Designing a minibinder for an ArsR/SmtB family transcription factor from Ezakiella

Target sequence: MEEKYIFNEDTVYDFVEMLKALADSSRLKIIHALMDGTLCVSDISEKTGLGQSLVSHHLSILRAVRAVKPRREGKNIFYTIDDDHVKDIFVKGMNHVSHK

Starting binder sequence: SPFGNPQTEEELREAMLRFFRELARVLRRLGQDSLADVVEHLIAKVEAGESLEETLNVAIEVVEQIDDPEARERLRQQGAGAKASVDRIKARQ

Modelled complex:
């Protein structure tokens, strides 16, 4: 066990909400696009094929569970995956379902 | 007009909620549950007093994702009516 975790009513609820936010193909495509780095809404829109308003809506859902976070760079707002734990969940989940 | 002709912001909000509820029902019937969930979030935002224009922009993009062409065209007409009403009522402010 590399790391201990806190298991109580609040952490279980938060984890369920995070899993619900990730349980959507469009939001997984957004996470996938952000694995390459920090992107603005228009770049995410281009990479995913989703309209910018729909991308912004999905980002608000992902932000609410801290799967992504905004970063201001000059006058623009960019998004990144919130931390390495979120990246690990995505990578391990995708590797699990694609295991050969 | 399938959307109606609301004259006040309160009437516009009610007309918008009717449109979004129909959109969600259509998406659920078609099995497009992820998009229906998006629309349910828009309904909650409107009920919380958030921007009608911003929620409408999302809804218009959702309409373009409807799998059934006949339903998509019908709901496009409602979206266009909603857009015209938002623009008209904003112009009075």
């Amino acid at each position: 066990m590399e790391e201990k975790y806190i298991f109580n009513e609040d952490t279980v609820y938060d984890f369920v909400e995070m899993l619900k936010a990730l349980a959507d193909s469009s939001r997984l495509k957004i996470i996938h696009a952000l694995m390459d780095g920090t992107l603005c809404v228009s770049d995410i829109s281009e990479k995913t094929g989703l309209g910018q308003s729909l991308v912004s809506h999905h980002l608000s859902i992902l932000r609410a569970v801290r799967a992504v976070k905004p970063r201001r760079e000059g006058k623009n707002i960019f998004y990144t995956i919130d931390d390495d734990h979120v990246k690990d969940i995505f990578v391990k989940g995708m590797n699990h379902v694609s295991h050969k | 007009s399938p959307f109606g002709n609301p004259q006040t912001e309160e009437e516009l909000r009610e007309a918008m909620l009717r449109f979004f509820r129909e959109l969600a029902r259509v998406l659920r019937r078609l099995g497009q549950d992820s998009l229906a969930d998006v629309v349910e979030h828009l309904i909650a935002k409107v009920e919380a007093g958030e921007s009608l224009e911003e929620t409408l922009n999302v809804a218009i993009e959702v309409v373009e994702q409807i799998d059934d062409p006949e339903a998509r065209e019908r709901l496009r007409q409602q979206g266009a009516g909603a857009k015209a009403s938002v623009d008209r009522i904003k112009a009075r402010q």

All structures and binding outcomes here were predicted by computer, not measured.

The first mutant carried S34M, in binder helix 2, where the serine had hydrogen-bonded to target D24. Predicted binding was greatly diminished, and no reliable binding arrangement emerged. Losing the hydroxyl or adding bulk may have been responsible. The starting design remained the current lead.

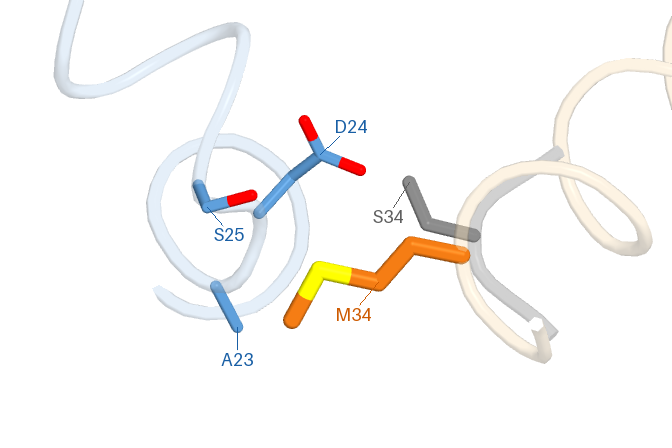
S34M near target A23, D24 and S25, with the old side chain gray, the new one orange and target residues blue. In every panel, a dashed line is a polar contact in that particular model; the description keeps to bonds found in a majority of the models.

Also in helix 2, V38 rested against target L54 and H57. Introducing V38I was expected to make binding much weaker. The mutant could not be placed on the target with confidence. Isoleucine is only one carbon larger than valine, which suggested little spare room here.

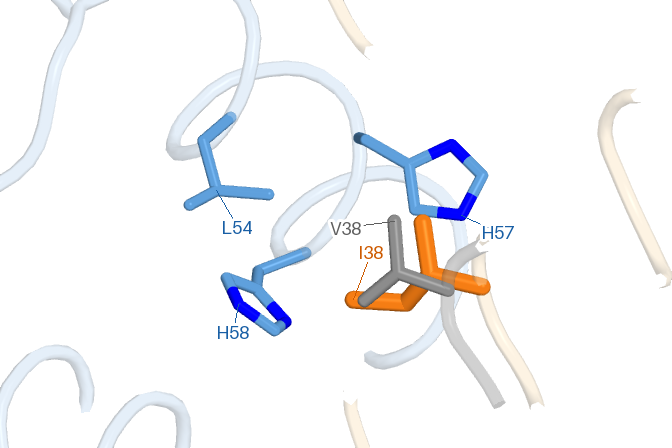
V38I with target L54, H57 and H58.

K45S shortened a helix 2 lysine that only grazed target H57 and S60. The computed effect on binding was strongly negative. No dependable complex was obtained, a loss that the lysine's faint contacts did not explain.

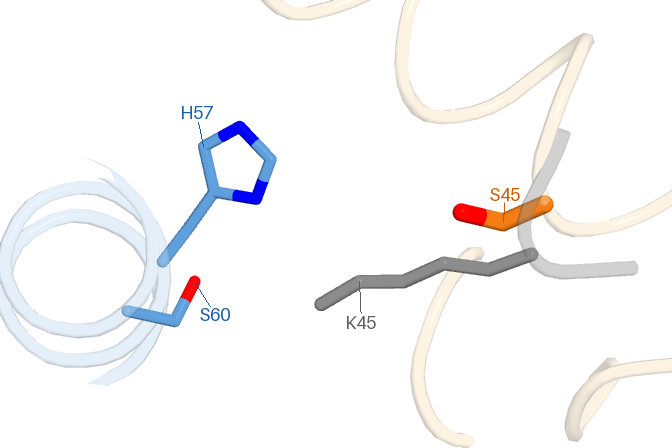
K45S with target H57 and S60.

Next came E61D, in binder helix 3. The glutamate had packed against target G51 and S53, hydrogen-bonding to S53 and to the backbone of S53 and L54. Modelled binding was enhanced, and this mutant became the current lead. Aspartate kept both backbone bonds, gave up the other bond to S53 and added packing on L54. Binder V62 and Q65 gained contact with target L54 and L50, respectively, while binder H41 lost its packing on H57. Backbone NH groups at the start of a helix, as here, welcome a carboxylate, and the shorter side chain probably drew helix 3 closer.

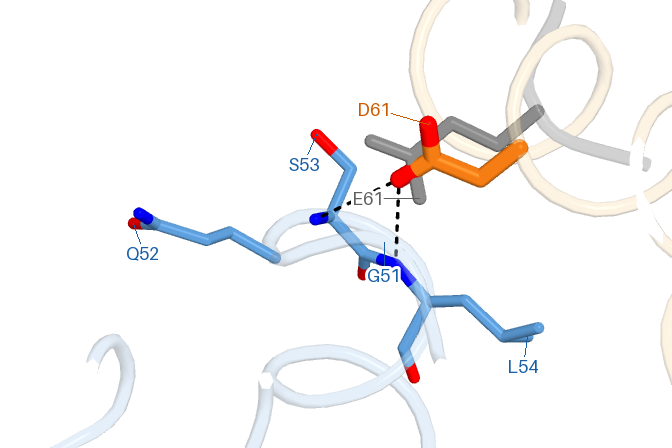
E61D with target G51, Q52, S53 and L54.

K45Q and Q65I were made together. The lysine had brushed target H57, and the helix 3 glutamine had packed on target L50. The pair was predicted to weaken binding and was dropped. Q45 still brushed H57, while I65 only skimmed L50 and L54. Looser packing at 65 was a plausible cause, though neither replacement was tested alone.

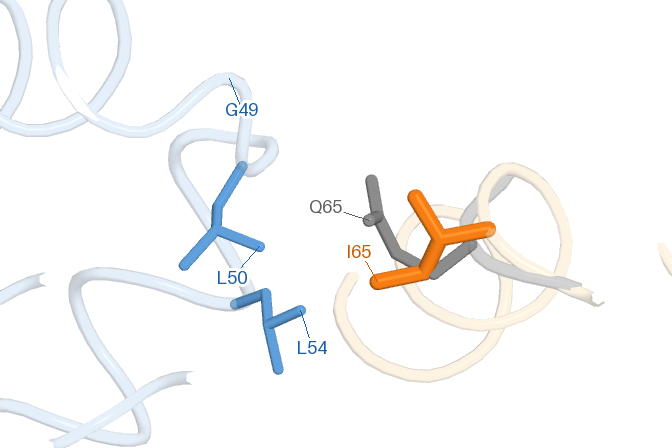
Q65I with target G49, L50 and L54.

L35Y and H41Q changed helix 2, where the leucine had lain at the edge of target L54 and the histidine had only faint contact with target H57 and I61. Their computed effect was positive, and both entered the current lead. Y35 packed on L50 and L54, while Q41 packed on H57 and hydrogen-bonded to it. A broad ring suits leucine side chains and an amide suits histidine, so either replacement could have helped.

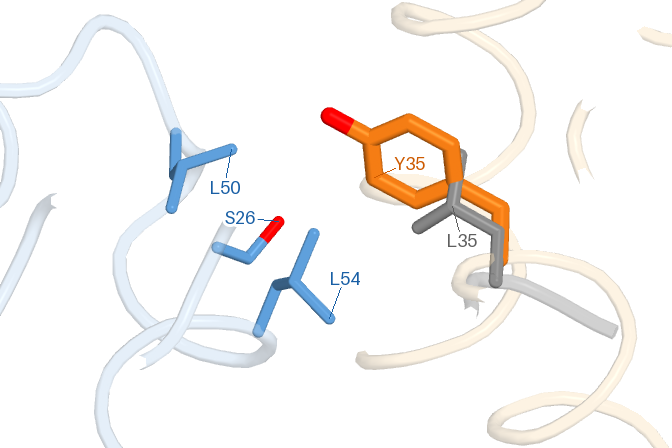
L35Y with target S26, L50 and L54.

Q41R then replaced the glutamine bonded to target H57. Predicted binding was diminished, so glutamine stayed. Arginine packed on H57 and I61, but lost the hydrogen bond and brought its positive charge close to target R27. Those costs apparently outweighed the added packing.

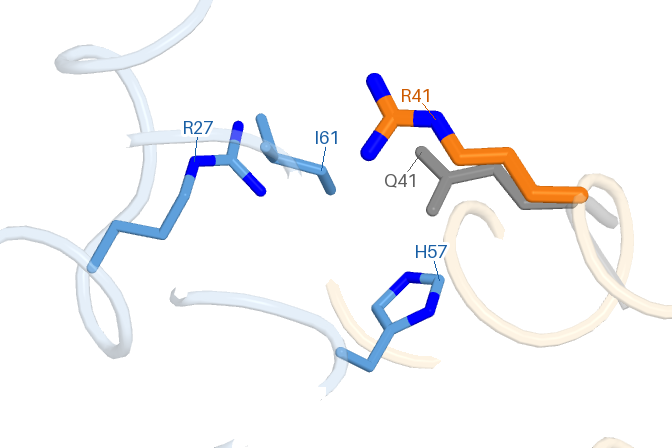
Q41R with target R27, H57 and I61.

V38T altered the valine that still rested on target L54 and H57. It was expected to make binding tighter and joined the current lead. Threonine made only light contact with target D24, L54, H57 and H58, and binder Y35 lost its packing on L54, so the contacts did not account for the gain. Possibly threonine, shaped like valine but more polar, better suited the nearby aspartate and histidines without the bulk of isoleucine.

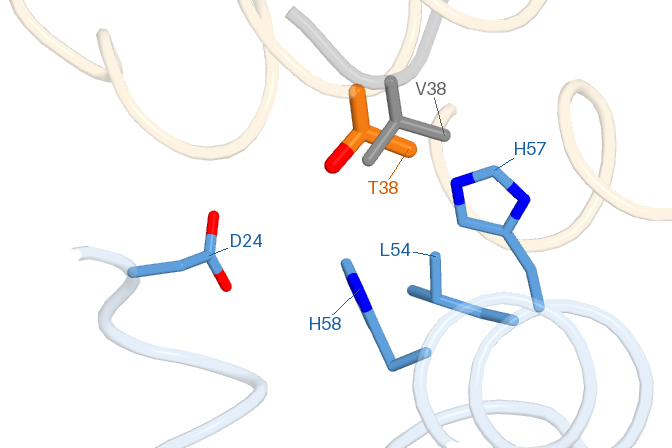
V38T with target D24, L54, H57 and H58.

S34M was next paired with Y35N. By now the serine only grazed target D24 and S25, while the tyrosine packed on target L50. The modelled effect was about neutral, and the current lead stood. M34 packed on D24 and S25, N35 merely brushed target S26, and binder K45 gained a hydrogen bond to H57. These gains may have offset the lost ring. Methionine was tolerated here, unlike in the starting design, so its effect seemed to depend on the surrounding residues.

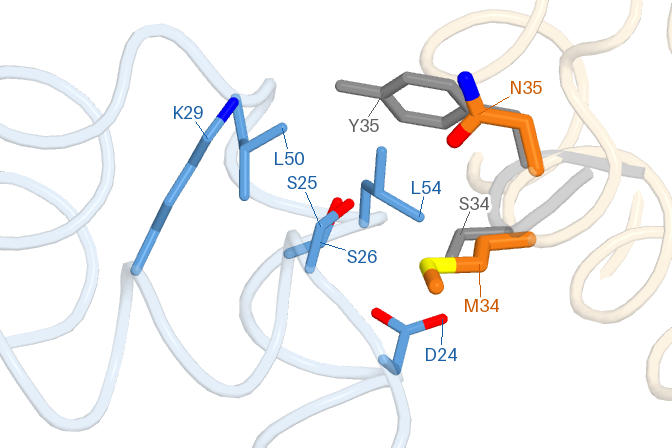
S34M and Y35N with target D24, S25, S26, K29, L50 and L54.

D61M replaced an aspartate that by then packed on target G51 and L54 and hydrogen-bonded to the backbone of Q52, S53 and L54. Computed binding fell sharply, leaving no trustworthy complex. Methionine cannot stand in for a carboxylate, so those backbone bonds were probably central to the interface.

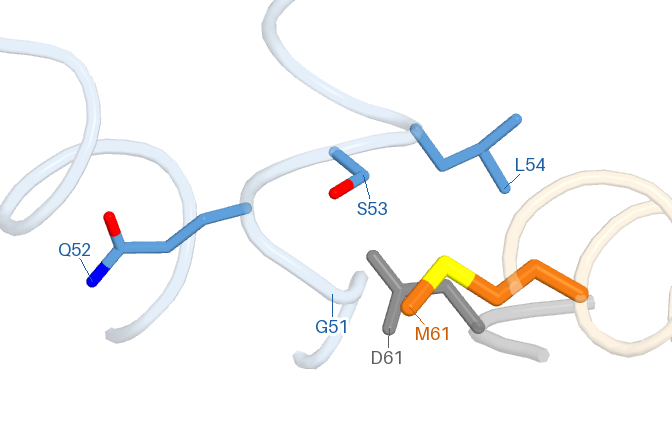
D61M with target G51, Q52, S53 and L54.

Another mutant combined S34M, at the serine beside target D24 and S25, with A82G, at a helix 4 alanine lacking steady target contact. Binding was predicted to be little different, and neither was kept. M34 again packed on D24 and S25, and binder K45 again bonded to H57, while G82 made no lasting contact. Glycine tends to destabilize helices and might have masked a gain, or the new contacts may have been worth little.

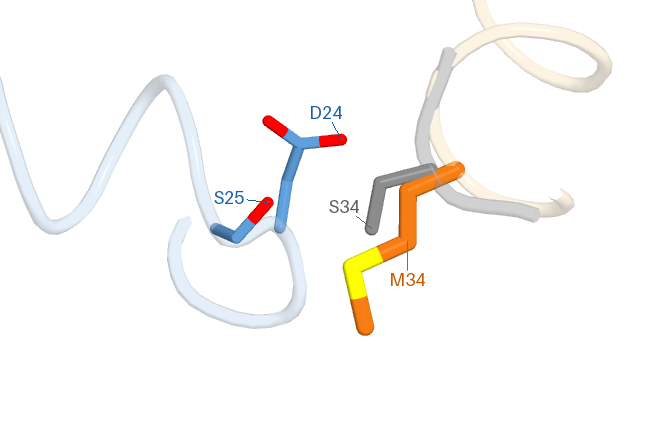
S34M with target D24 and S25.

S34K changed the same lightly engaged serine, and V58A accompanied it, trimming a helix 3 valine that lay against target S53, L54 and H57. The predicted effect was strongly negative. The mutant had no convincing placement on the target. Alanine would leave a gap at a well-packed site, but the lysine could also have been responsible.

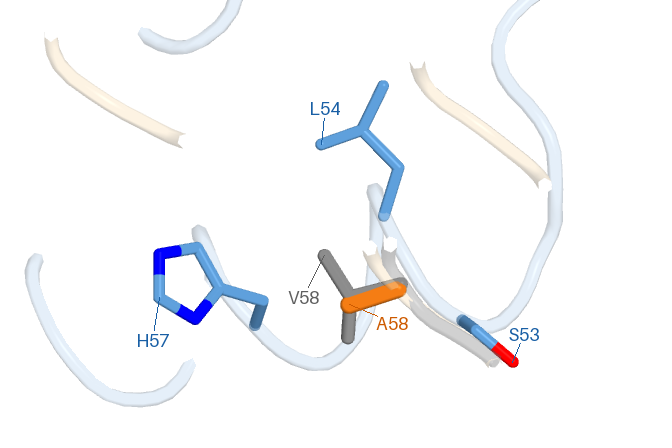
V58A laid onto the earlier design's pose, with target S53, L54 and H57.

S34L was examined alone, again at the serine grazing target D24 and S25. Modelled binding was diminished. Leucine packed on both residues, much as methionine had, so more contact did not ensure a better prediction. Its branched, nonpolar side chain may have fitted this polar patch less easily than flexible methionine did in the recent mutants.

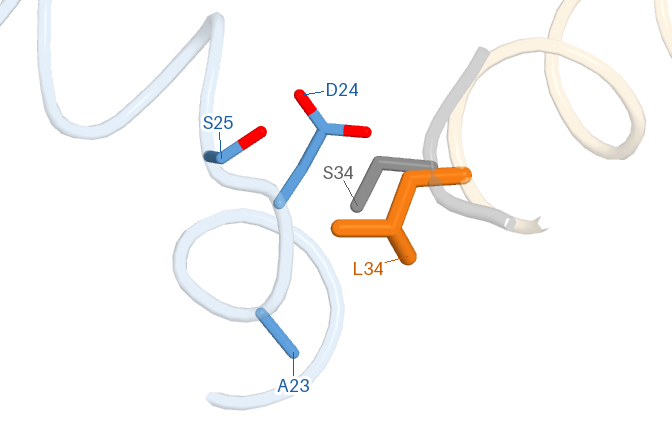
S34L with target A23, D24 and S25.

S34N put an amide at that position beside target D24 and S25. It was expected to leave binding about the same, and serine was retained. Asparagine hydrogen-bonded to target S25 and S26. Such bonds may do little more than replace those that the same groups make with water.

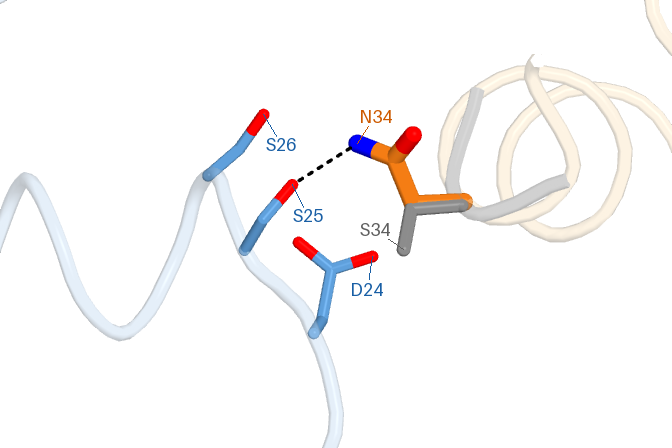
S34N with target D24, S25 and S26.

S34H was combined with Q65H. The serine had made its usual light contacts, while the glutamine had packed on target L50 and hydrogen-bonded to the backbone of G49. The computed effect was strongly negative. H34 packed on target D24, but H65 lost the bond and only skimmed G49, L50 and L54. As with isoleucine, a poorer grip on this loop was a likely contributor, though the share of each replacement was unknown.

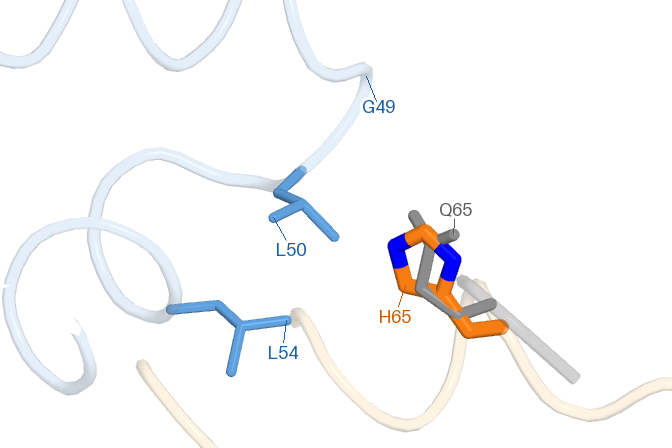
Q65H with target G49, L50 and L54.

Q41F and V62E replaced the glutamine bonded to target H57 and the helix 3 valine resting on target L54. Predicted binding was greatly diminished, and no reliable complex emerged. Phenylalanine could not reproduce the hydrogen bond, and glutamate would set a charge against a leucine. Either could have done the damage.

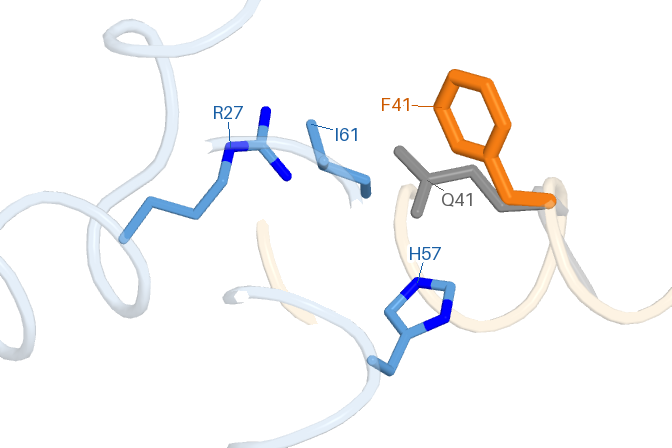
Q41F laid onto the earlier design's pose, with target R27, H57 and I61.

The best design overall carried L35Y, V38T, H41Q and E61D. It had a confidently modelled interface and was predicted to bind far better than the starting design.

Final binder sequence: SPFGNPQTEEELREAMLRFFRELARVLRRLGQDSYADTVEQLIAKVEAGESLEETLNVAIDVVEQIDDPEARERLRQQGAGAKASVDRIKARQ

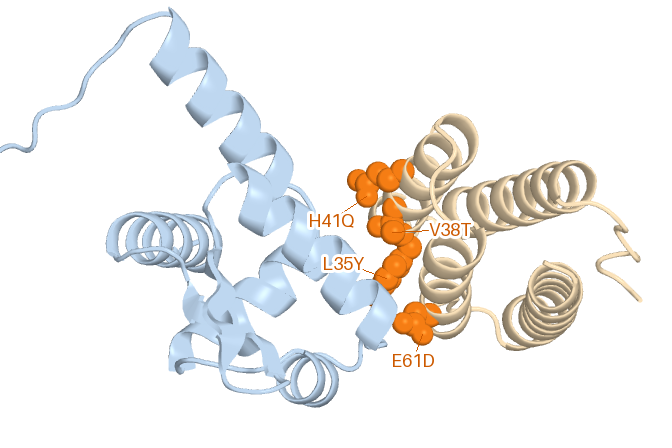
The final complex, with the target pale blue, the binder pale orange and side chains that differ from the start as orange spheres.

For this target, the predictions favored a short carboxylate at binder position 61, facing the target backbone from Q52 to L54. Around it, the best design used compact nonpolar valines at 58 and 62 against target L54, glutamine at 65 on the G49 and L50 loop, and tyrosine at 35 on L50, although these were only varied in pairs. The predictions also favored small, polar threonine at 38 and a neutral hydrogen-bonding partner for target H57 at 41. Serine or asparagine sufficed at 34, and lysine was best left at 45 despite its faint contacts.

The predictions argued against extra bulk at 38, loss of the carboxylate at 61, positive charge near target R27 and leucine at 34. With less certainty, they also discouraged shrinking 58, charging 62 or replacing the glutamine at 65.